The target is a DUF961 domain-containing protein from Enterococcus, and the sequence used here may cover only one domain of it.

Target sequence: MDYLKLKPKETFGTLSFVGKPIKGAEYMQGSGQDRKHVGNYVRMLSSRQAETLEFIVDPRINLSEFKFGDVVTIEDVKAEPMVEATRNGAIKGWRLFVQSIKKGNA

The binder is an antibody Fv, with starting sequence: VH: QVQLVQSGAEVKKPGASVKVSCKASGYNITKYFTNWMRQAPGQGLEWMGWIYPPIGFIKYADKFQGRVTFTLDTSISTAYMELSRLRSDDTAVYYCARIDSATGALDYWGQGTLVTVSS VL: DVVMTQSPLSLPVTLGQPASISCRSSQSYDSDDGFVYLHWYLQKPGQSPQLLIYKISNRFSGVPDRFSGSGSGTDFTLKISRVEAEDVGVYYCMQITDLPYTFGQGTKLEIK

Backbone model:
């Protein structure tokens, strides 16, 4: 798996929790019988990116503890390129994996 | 006890600017989203954007980007919306409202401010 | 942008009868109720909107229990079990899951 390690503050600025994706909140890897639940999607407002971004967090993290607008801190952000399914392999965007997420001051 | 009180109605000419105030009481405006909406006469509600002090972030809806500015004066618990280069189709009632963290909803609204743009 | 489509747009109702308002989103919402920020508002004549139902089915403080919300996927419903005169106004659904935040067109409820 090719990925970039990102520095959260410098890349995203301040982050706020704003929910989970409407559809497909579970991130799965593999195919057929080898599919496994690798993470859950979560939406964060990023002050530096000026938009809502989707992050993939450890599926054991209890997201029900988070409220709309909670300021959060994240660690160990890895960016994986999302490529087109076509033969040209063009990058369409990035999957953002996070190893830890904690509430900050709200 | 939560209350949002807006400034009074205004009449403007095309090309002018308007600044609407929204004074909050019963809560700390530095902890909440303050949203701005508008409603043209006989029409539905339209979201204009918000200001969110905890992350120092302002989002403008694309339609208003470049013409609208949101500010806060925390010393008097007041939010402001300024809309520039007014057109006749900016005639509307402008509302402020907060998003509450527990509900994730616009739970309290100001009374509205009518802005009329006419030549 | 997520488009919220309400039906009907005009809803004449006899006092004491039930009313039902539909809201359909252009984006599908899964049934994880804790994070679907789909809300219902009532704007009475001459007033600002007021929150009725938050997160699909939760009544806001002070809202009578004749109001209920339900739905999942793309289809959401506000029901009034017995319409009263004070229920007259325009009902809006709203989503705040995606930017920009969007409202339905409104449903004007009137007593016939």
């Amino acid at each position: 798996m090719d990925y970039l390690k990102l520095k959260p503050k410098e890349t995203f600025g301040t982050l706020s929790f704003v929910g989970k994706p409407i559809k497909g909140a579970e991130y799965m890897q593999g195919s057929g019988q080898d599919r496994k639940h690798v993470g859950n999607y979560v939406r964060m407002l990023s002050s530096r990116q000026a938009e809502t971004l989707e992050f993939i967090v450890d599926p054991r993290i209890n997201l029900s503890e988070f409220k709309f607008g909670d300021v959060v801190t994240i660690e160990d952000v890895k960016a994986e390129p999302m490529v087109e399914a076509t033969r040209n392999g063009a990058i369409k965007g990035w999957r953002l994996f996070v190893q830890s997420i904690k509430k900050g001051n709200a | 006890q939560v209350q949002l009180v807006q400034s009074g109605a205004e009449v403007k000419k095309p090309g002018a600017s308007v600044k609407v105030s929204c004074k909050a009481s019963g809560y700390n405006i530095t902890k909440y989203f303050t949203n701005w909406m508008r409603q043209a006469p006989g029409q539905g509600l339209e979201w204009m954007g918000w200001i969110y002090p905890p992350i120092g972030f302002i989002k403008y809806a694309d339609k208003f980007q470049g013409r609208v500015t949101f500010t806060l004066d925390t010393s008097i618990s007041t939010a402001y919306m300024e809309l520039s280069r007014l057109r006749s189709d900016d005639t509307a009632v402008y509302y402020c409202a907060r998003i509450d963290s527990a509900t994730g909803a616009l739970d309290y609204w100001g009374q509205g401010t009518l802005v009329t743009v006419s030549s | 942008d997520v488009v919220m489509t309400q039906s009907p747009l005009s809803l004449p109702v006899t006092l004491g009868q039930p009313a039902s308002i539909s809201c359909r989103s252009s984006q599908s919402y899964d049934s994880d109720d804790g994070f679907v920020y789909l809300h219902w508002y009532l704007q009475k004549p001459g007033q600002s909107p007021q929150l009725l139902i938050y997160k699909i089915s939760n009544r806001f403080s002070g809202v009578p229990d004749r109001f209920s919300g339900s739905g999942s996927g793309t289809d959401f419903t506000l029901k009034i079990s017995r319409v009263e005169a004070e229920d007259v106004g325009v009902y809006y659904c709203m989503q705040i899951t995606d930017l920009p935040y969007t409202f339905g067109q409104g449903t004007k409820l009137e007593i016939k």

The site spans strands, their neighbouring loops and a little helix. Target L45 and R43 lie on a strand, I22 sits in a loop running through K20 to A25, and F68 and G69 belong to another loop, just past helical L63 and S64. At the start, VH faces target L45 and G69, VL faces I22 and R43, and both chains touch F68.

Binder residues carry a VH or VL label, and numbering runs sequentially along each chain. All structures and binding effects are evaluated in silico, and none is measured.

The VL T97N variant's affinity probably stays level with that of the starting design. In CDR-L3, the threonine rests against target I22. The asparagine gives up that contact and shows a backbone hydrogen bond to target R43. A small nonpolar contact seems to be traded for a polar one of similar worth, and the starting design remains the current lead.

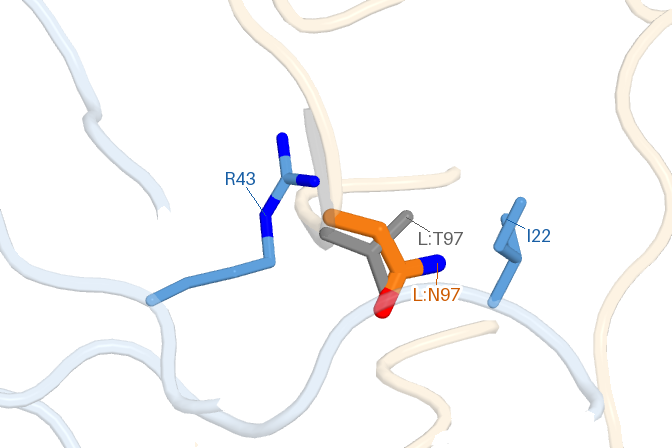
VL T97N beside target I22 and R43, with the old side chain in gray, the new one in orange and target residues in blue. The close-ups each come from a single predicted structure, whose polar contacts are dashed; the text counts only contacts that most of the models share.

Set against the current lead, the VL D98E variant has superior predicted binding. The CDR-L3 aspartate touches target I22 and forms a salt bridge with R43. Glutamate keeps both interactions and also lies against target R43, while VL D30 gains a hydrogen bond to the backbone of target A25. The charge is unchanged, so the extra methylene may simply let the VL loops settle more comfortably. This swap is carried forward.

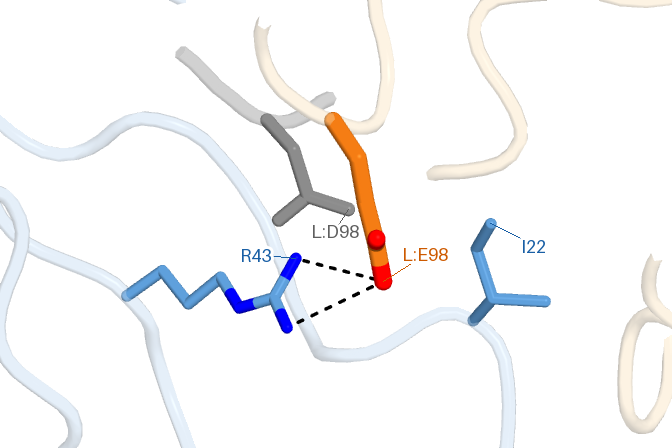
VL D98E with target I22 and R43.

The VH F33L variant is a drop, predicted to bind the target far worse. The CDR-H1 phenylalanine touches both target L45 and F68, linking the strand and loop parts of a hydrophobic patch. With leucine, the complex has no reliable modelled arrangement, so there are no new contacts to read. A plausible inference is that a smaller, branched side chain cannot span the patch as the flat ring does.

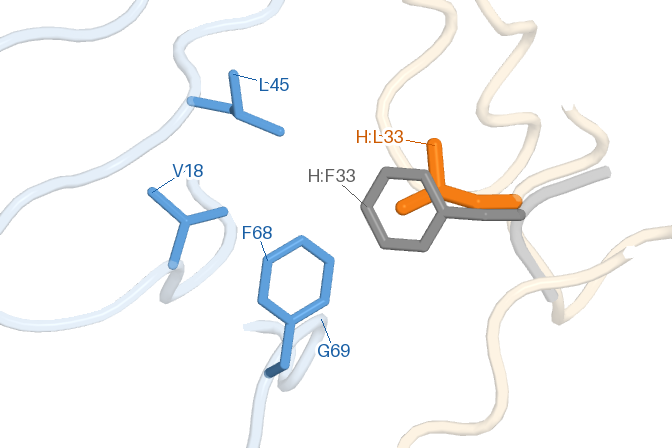
VH F33L with target V18, L45, F68 and G69.

VH F57L is expected to raise affinity for the target. In CDR-H2, phenylalanine lies against target A50 and E51, whereas leucine contacts A50 and L45. VH K59 also gains a hydrogen bond to the backbone of target A50, although VL E98 loses both its packing and its salt bridge with target R43. Leucine appears better shaped to join the nonpolar cluster around target L45, and this candidate becomes the current lead.

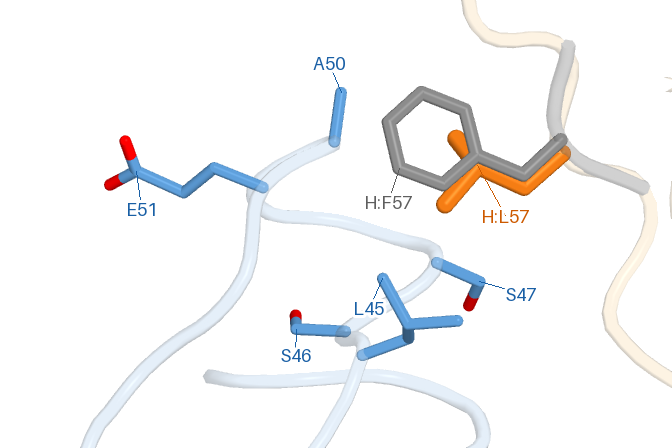
VH F57L with target L45, S46, S47, A50 and E51.

With the VH G104A swap, the binder is predicted to hold the target more strongly. The CDR-H3 glycine only grazes target F68, while alanine packs against it. Elsewhere, VL Y37 picks up a contact with target G19. The added methyl probably fills a small gap beside the aromatic ring, and it may also make the loop less flexible. The swap joins the current lead.

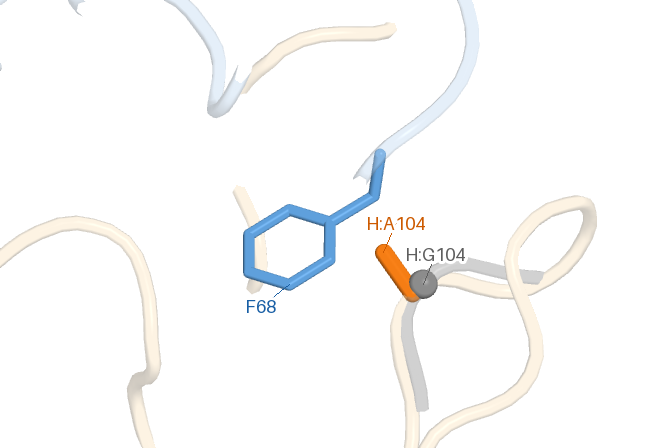
VH G104A with target F68.

Computed affinity after VH A104F stands far below that of the current lead. Alanine sits against target F68, but the phenylalanine candidate cannot be placed on the target with any certainty. Taken with the glycine result, this suggests a space that accepts a methyl and has no room for a benzyl group. Alanine stays.

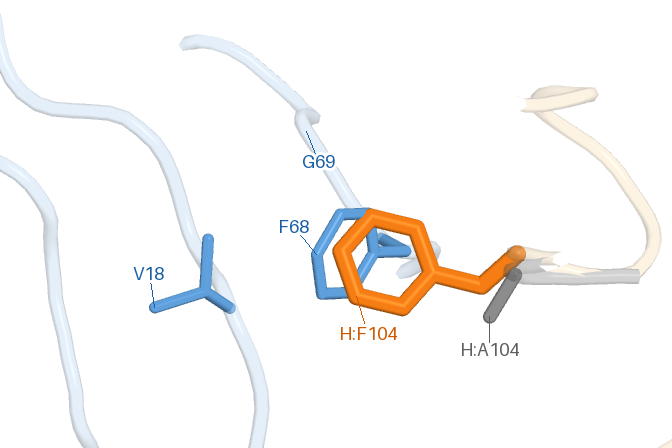
VH A104F laid onto the earlier design's pose, with target V18, F68 and G69.

The VL S28F variant's affinity probably sinks below that of the current lead. This CDR-L1 serine only brushes target I22 and K23, and phenylalanine does no more than skim I22. VL E98 regains its salt bridge with target R43. However, the backbone-to-backbone hydrogen bond that the lead has between VH S101 and target F68 is lost, as is the bond from VL D30 to the backbone of target G24. The ring adds little contact and may disturb how the Fv sits.

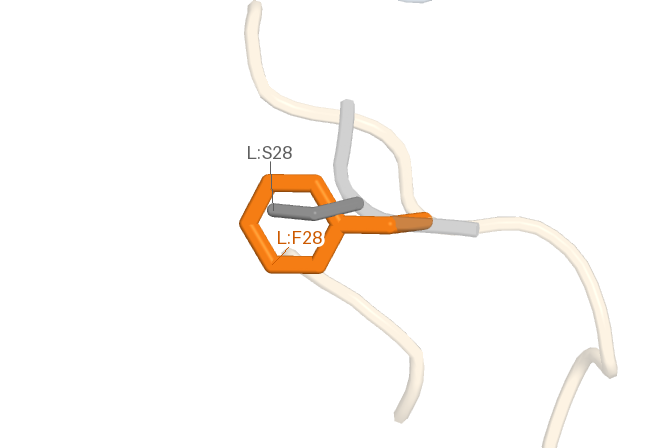
VL S28F, with no target residue near enough to draw.

Compared with the current lead, the VL E98D variant shows inferior modelled binding. Restoring aspartate keeps the contact with target I22, brings back the salt bridge to R43, and lets VL T97 form a backbone hydrogen bond to that arginine. Meanwhile VH S101 loses its bond to target F68, and VL D30 loses its contacts with target K23 and G24. Glutamate is thus favored in both backgrounds, apparently for how the surrounding interface fits more than for charge pairing.

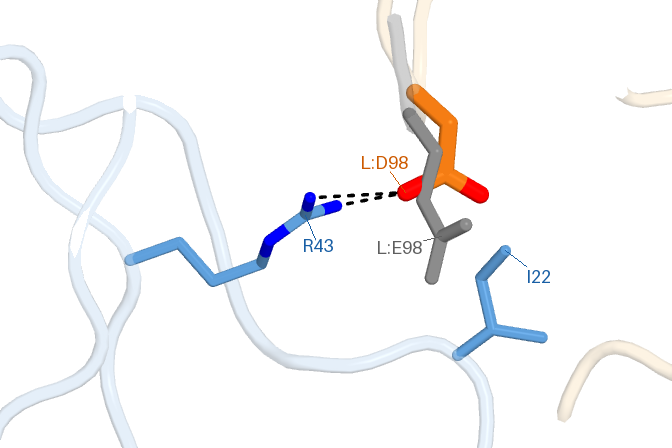
VL E98D with target I22 and R43.

The VL F35D variant is one to drop, with weaker binding predicted. The CDR-L1 phenylalanine lies against target F17, K20 and L63. Aspartate contacts target G19 and K20 and hydrogen-bonds to the K20 backbone, while VL Y37 gains a bond to the backbone of target V18. The bonds from VH S101 to target F68 and from VL D30 to target G24 disappear. The new polar contacts seem not to repay these losses and the uncovering of nonpolar target F17 and L63.

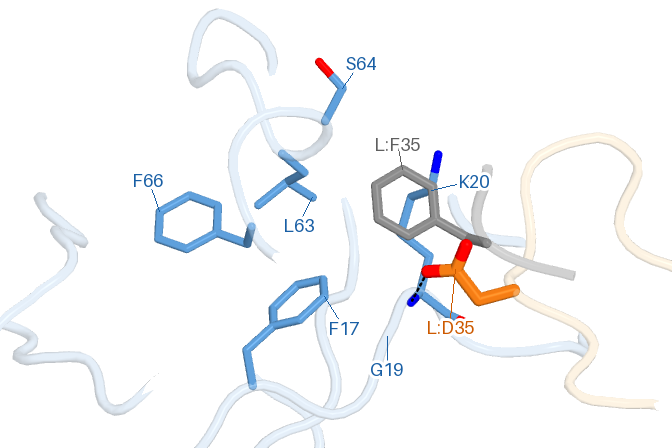
VL F35D with target F17, G19, K20, L63, S64 and F66.

VH W50Y is expected to lower affinity for the target. Both tryptophan and tyrosine reach target L45 from CDR-H2, but the tyrosine candidate lacks the backbone bond between VH S101 and target F68. The broader indole may support the surrounding loops in a way that a single ring cannot.

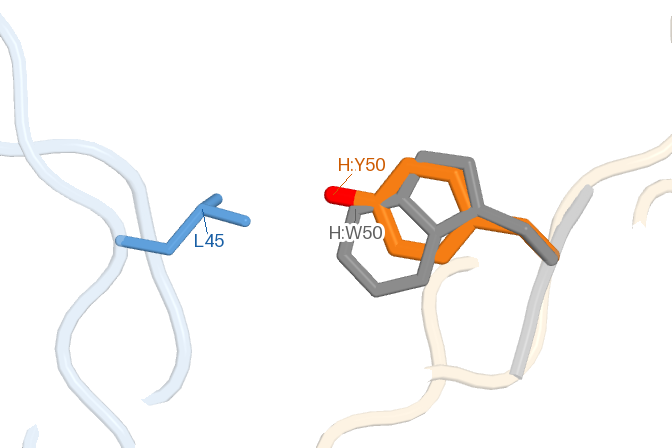
VH W50Y with target L45.

If the binder takes VH W50F, it is predicted to bind less strongly. Phenylalanine also keeps the contact with target L45. New contacts appear elsewhere, including the VL E98 salt bridge to target R43, but VH S101, VL D30 and VL Y37 let go of target F68, G24 and G19, respectively. Since the smaller ring falls short with or without a hydroxyl, tryptophan's size and shape are the likelier explanation.

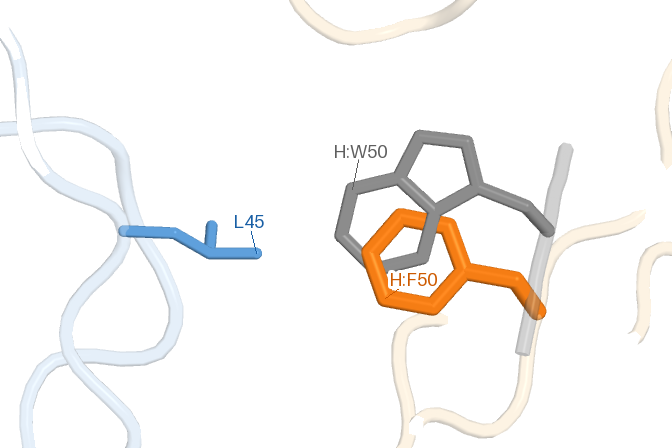
VH W50F with target L45.

Modelled affinity after VL Y29F stands below that of the current lead. Either ring rests on target I22 from CDR-L1. Without the hydroxyl, VL D30 loses its bond to target G24, while VL S31 and VH K31 gain bonds to the backbone of target P21 and A106, respectively, and VL E98 pairs with target R43. The hydroxyl makes no evident bond to the target, so the contacts do not readily explain this result.

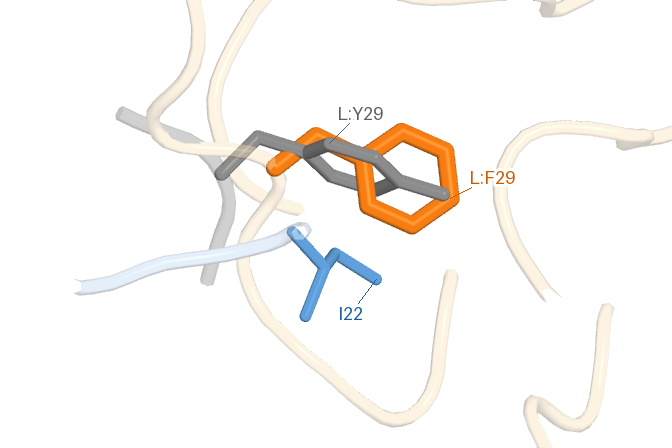
VL Y29F with target I22.

The VL D30W variant's affinity probably falls below that of the current lead. The CDR-L1 aspartate pairs backbone to backbone with target I22, touches K23 and hydrogen-bonds to the backbone of G24 and A25. Tryptophan merely leans on target I22. The VH S101 bond to target F68 also goes, though the VL E98 salt bridge returns. A small carboxylate can accept hydrogen bonds from a loop's exposed amides and an indole cannot, which likely accounts for the difference.

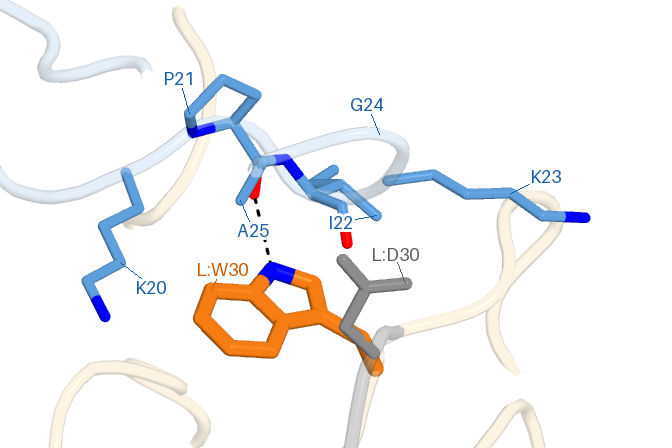
VL D30W with the target loop from K20 to A25.

Set beside the current lead, the VL T97L variant is computed to be the inferior binder. Leucine keeps threonine's contact with target I22 and adds a backbone hydrogen bond to R43, which also regains its salt bridge with VL E98. The loss lies elsewhere, in the bond between VH S101 and target F68. Because asparagine is tolerated here in an earlier background, extra nonpolar bulk may be the problem, but the local contacts do not show it.

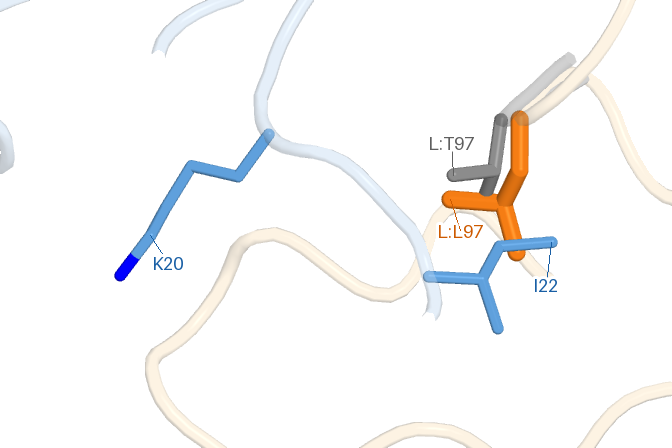
VL T97L with target K20 and I22.

The VL Y29V variant is a drop, with far worse binding expected. Tyrosine rests on target I22, whereas valine finds no lasting contact and the binder shifts on the target. VL D30 loses its backbone bond to target I22 and its contact with K23, and VH S101 loses its bond to target F68. VL F35 now meets target P21 and V42, and VL D33 comes close to the like-charged target E54. Alongside the milder phenylalanine result, this suggests that an aromatic ring here helps keep CDR-L1 in register.

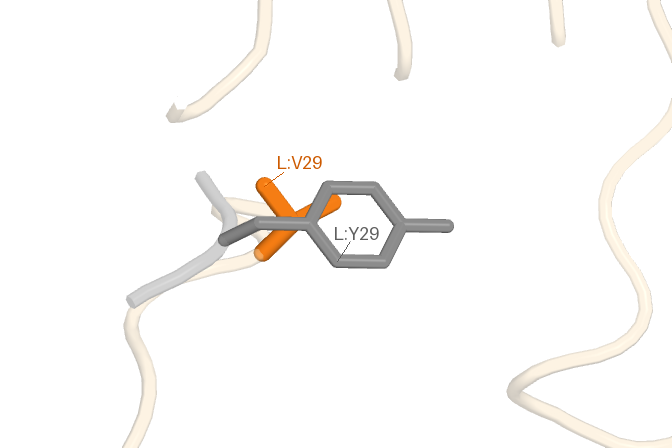
VL Y29V with the old binder laid onto the new pose and no target residue near enough to draw.

The best design of the series carries VL D98E + VH F57L + VH G104A. It is predicted to bind far better than the start, and its interface is modelled with confidence.

Final sequence: VH: QVQLVQSGAEVKKPGASVKVSCKASGYNITKYFTNWMRQAPGQGLEWMGWIYPPIGLIKYADKFQGRVTFTLDTSISTAYMELSRLRSDDTAVYYCARIDSATAALDYWGQGTLVTVSS VL: DVVMTQSPLSLPVTLGQPASISCRSSQSYDSDDGFVYLHWYLQKPGQSPQLLIYKISNRFSGVPDRFSGSGSGTDFTLKISRVEAEDVGVYYCMQITELPYTFGQGTKLEIK

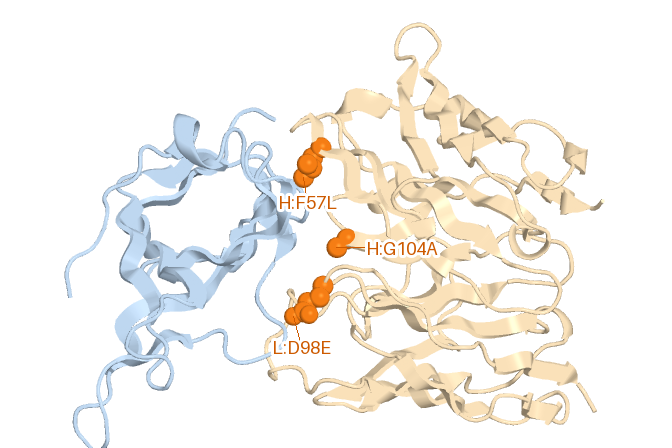
The whole final complex, with the target in pale blue, the binder in pale orange and the side chains that differ from the start as orange spheres.

The predictions favor a binder that closely fits the hydrophobic patch at target L45 and F68. That means aromatic VH F33 across the patch, the full indole of VH W50 and aliphatic VH L57 beside target L45, and just a methyl at VH A104 against target F68. Along the target's I22 loop, they favor tyrosine at VL 29, a small hydrogen-bond acceptor such as aspartate at VL 30, and glutamate over aspartate at VL 98. The nonpolar ring of VL F35 is preferred for covering target F17 and L63.

They disfavor large hydrophobic replacements at VH 104, VL 28, VL 30 and VL 97, smaller side chains at VH 33, VH 50 and VL 29, and a carboxylate at VL 35. A salt bridge to target R43 is a poor guide on its own, since many candidates with weaker predicted binding have it. Keeping the hydrogen bonds to the target backbone at F68 and along I22 to A25 tracks predicted affinity more closely.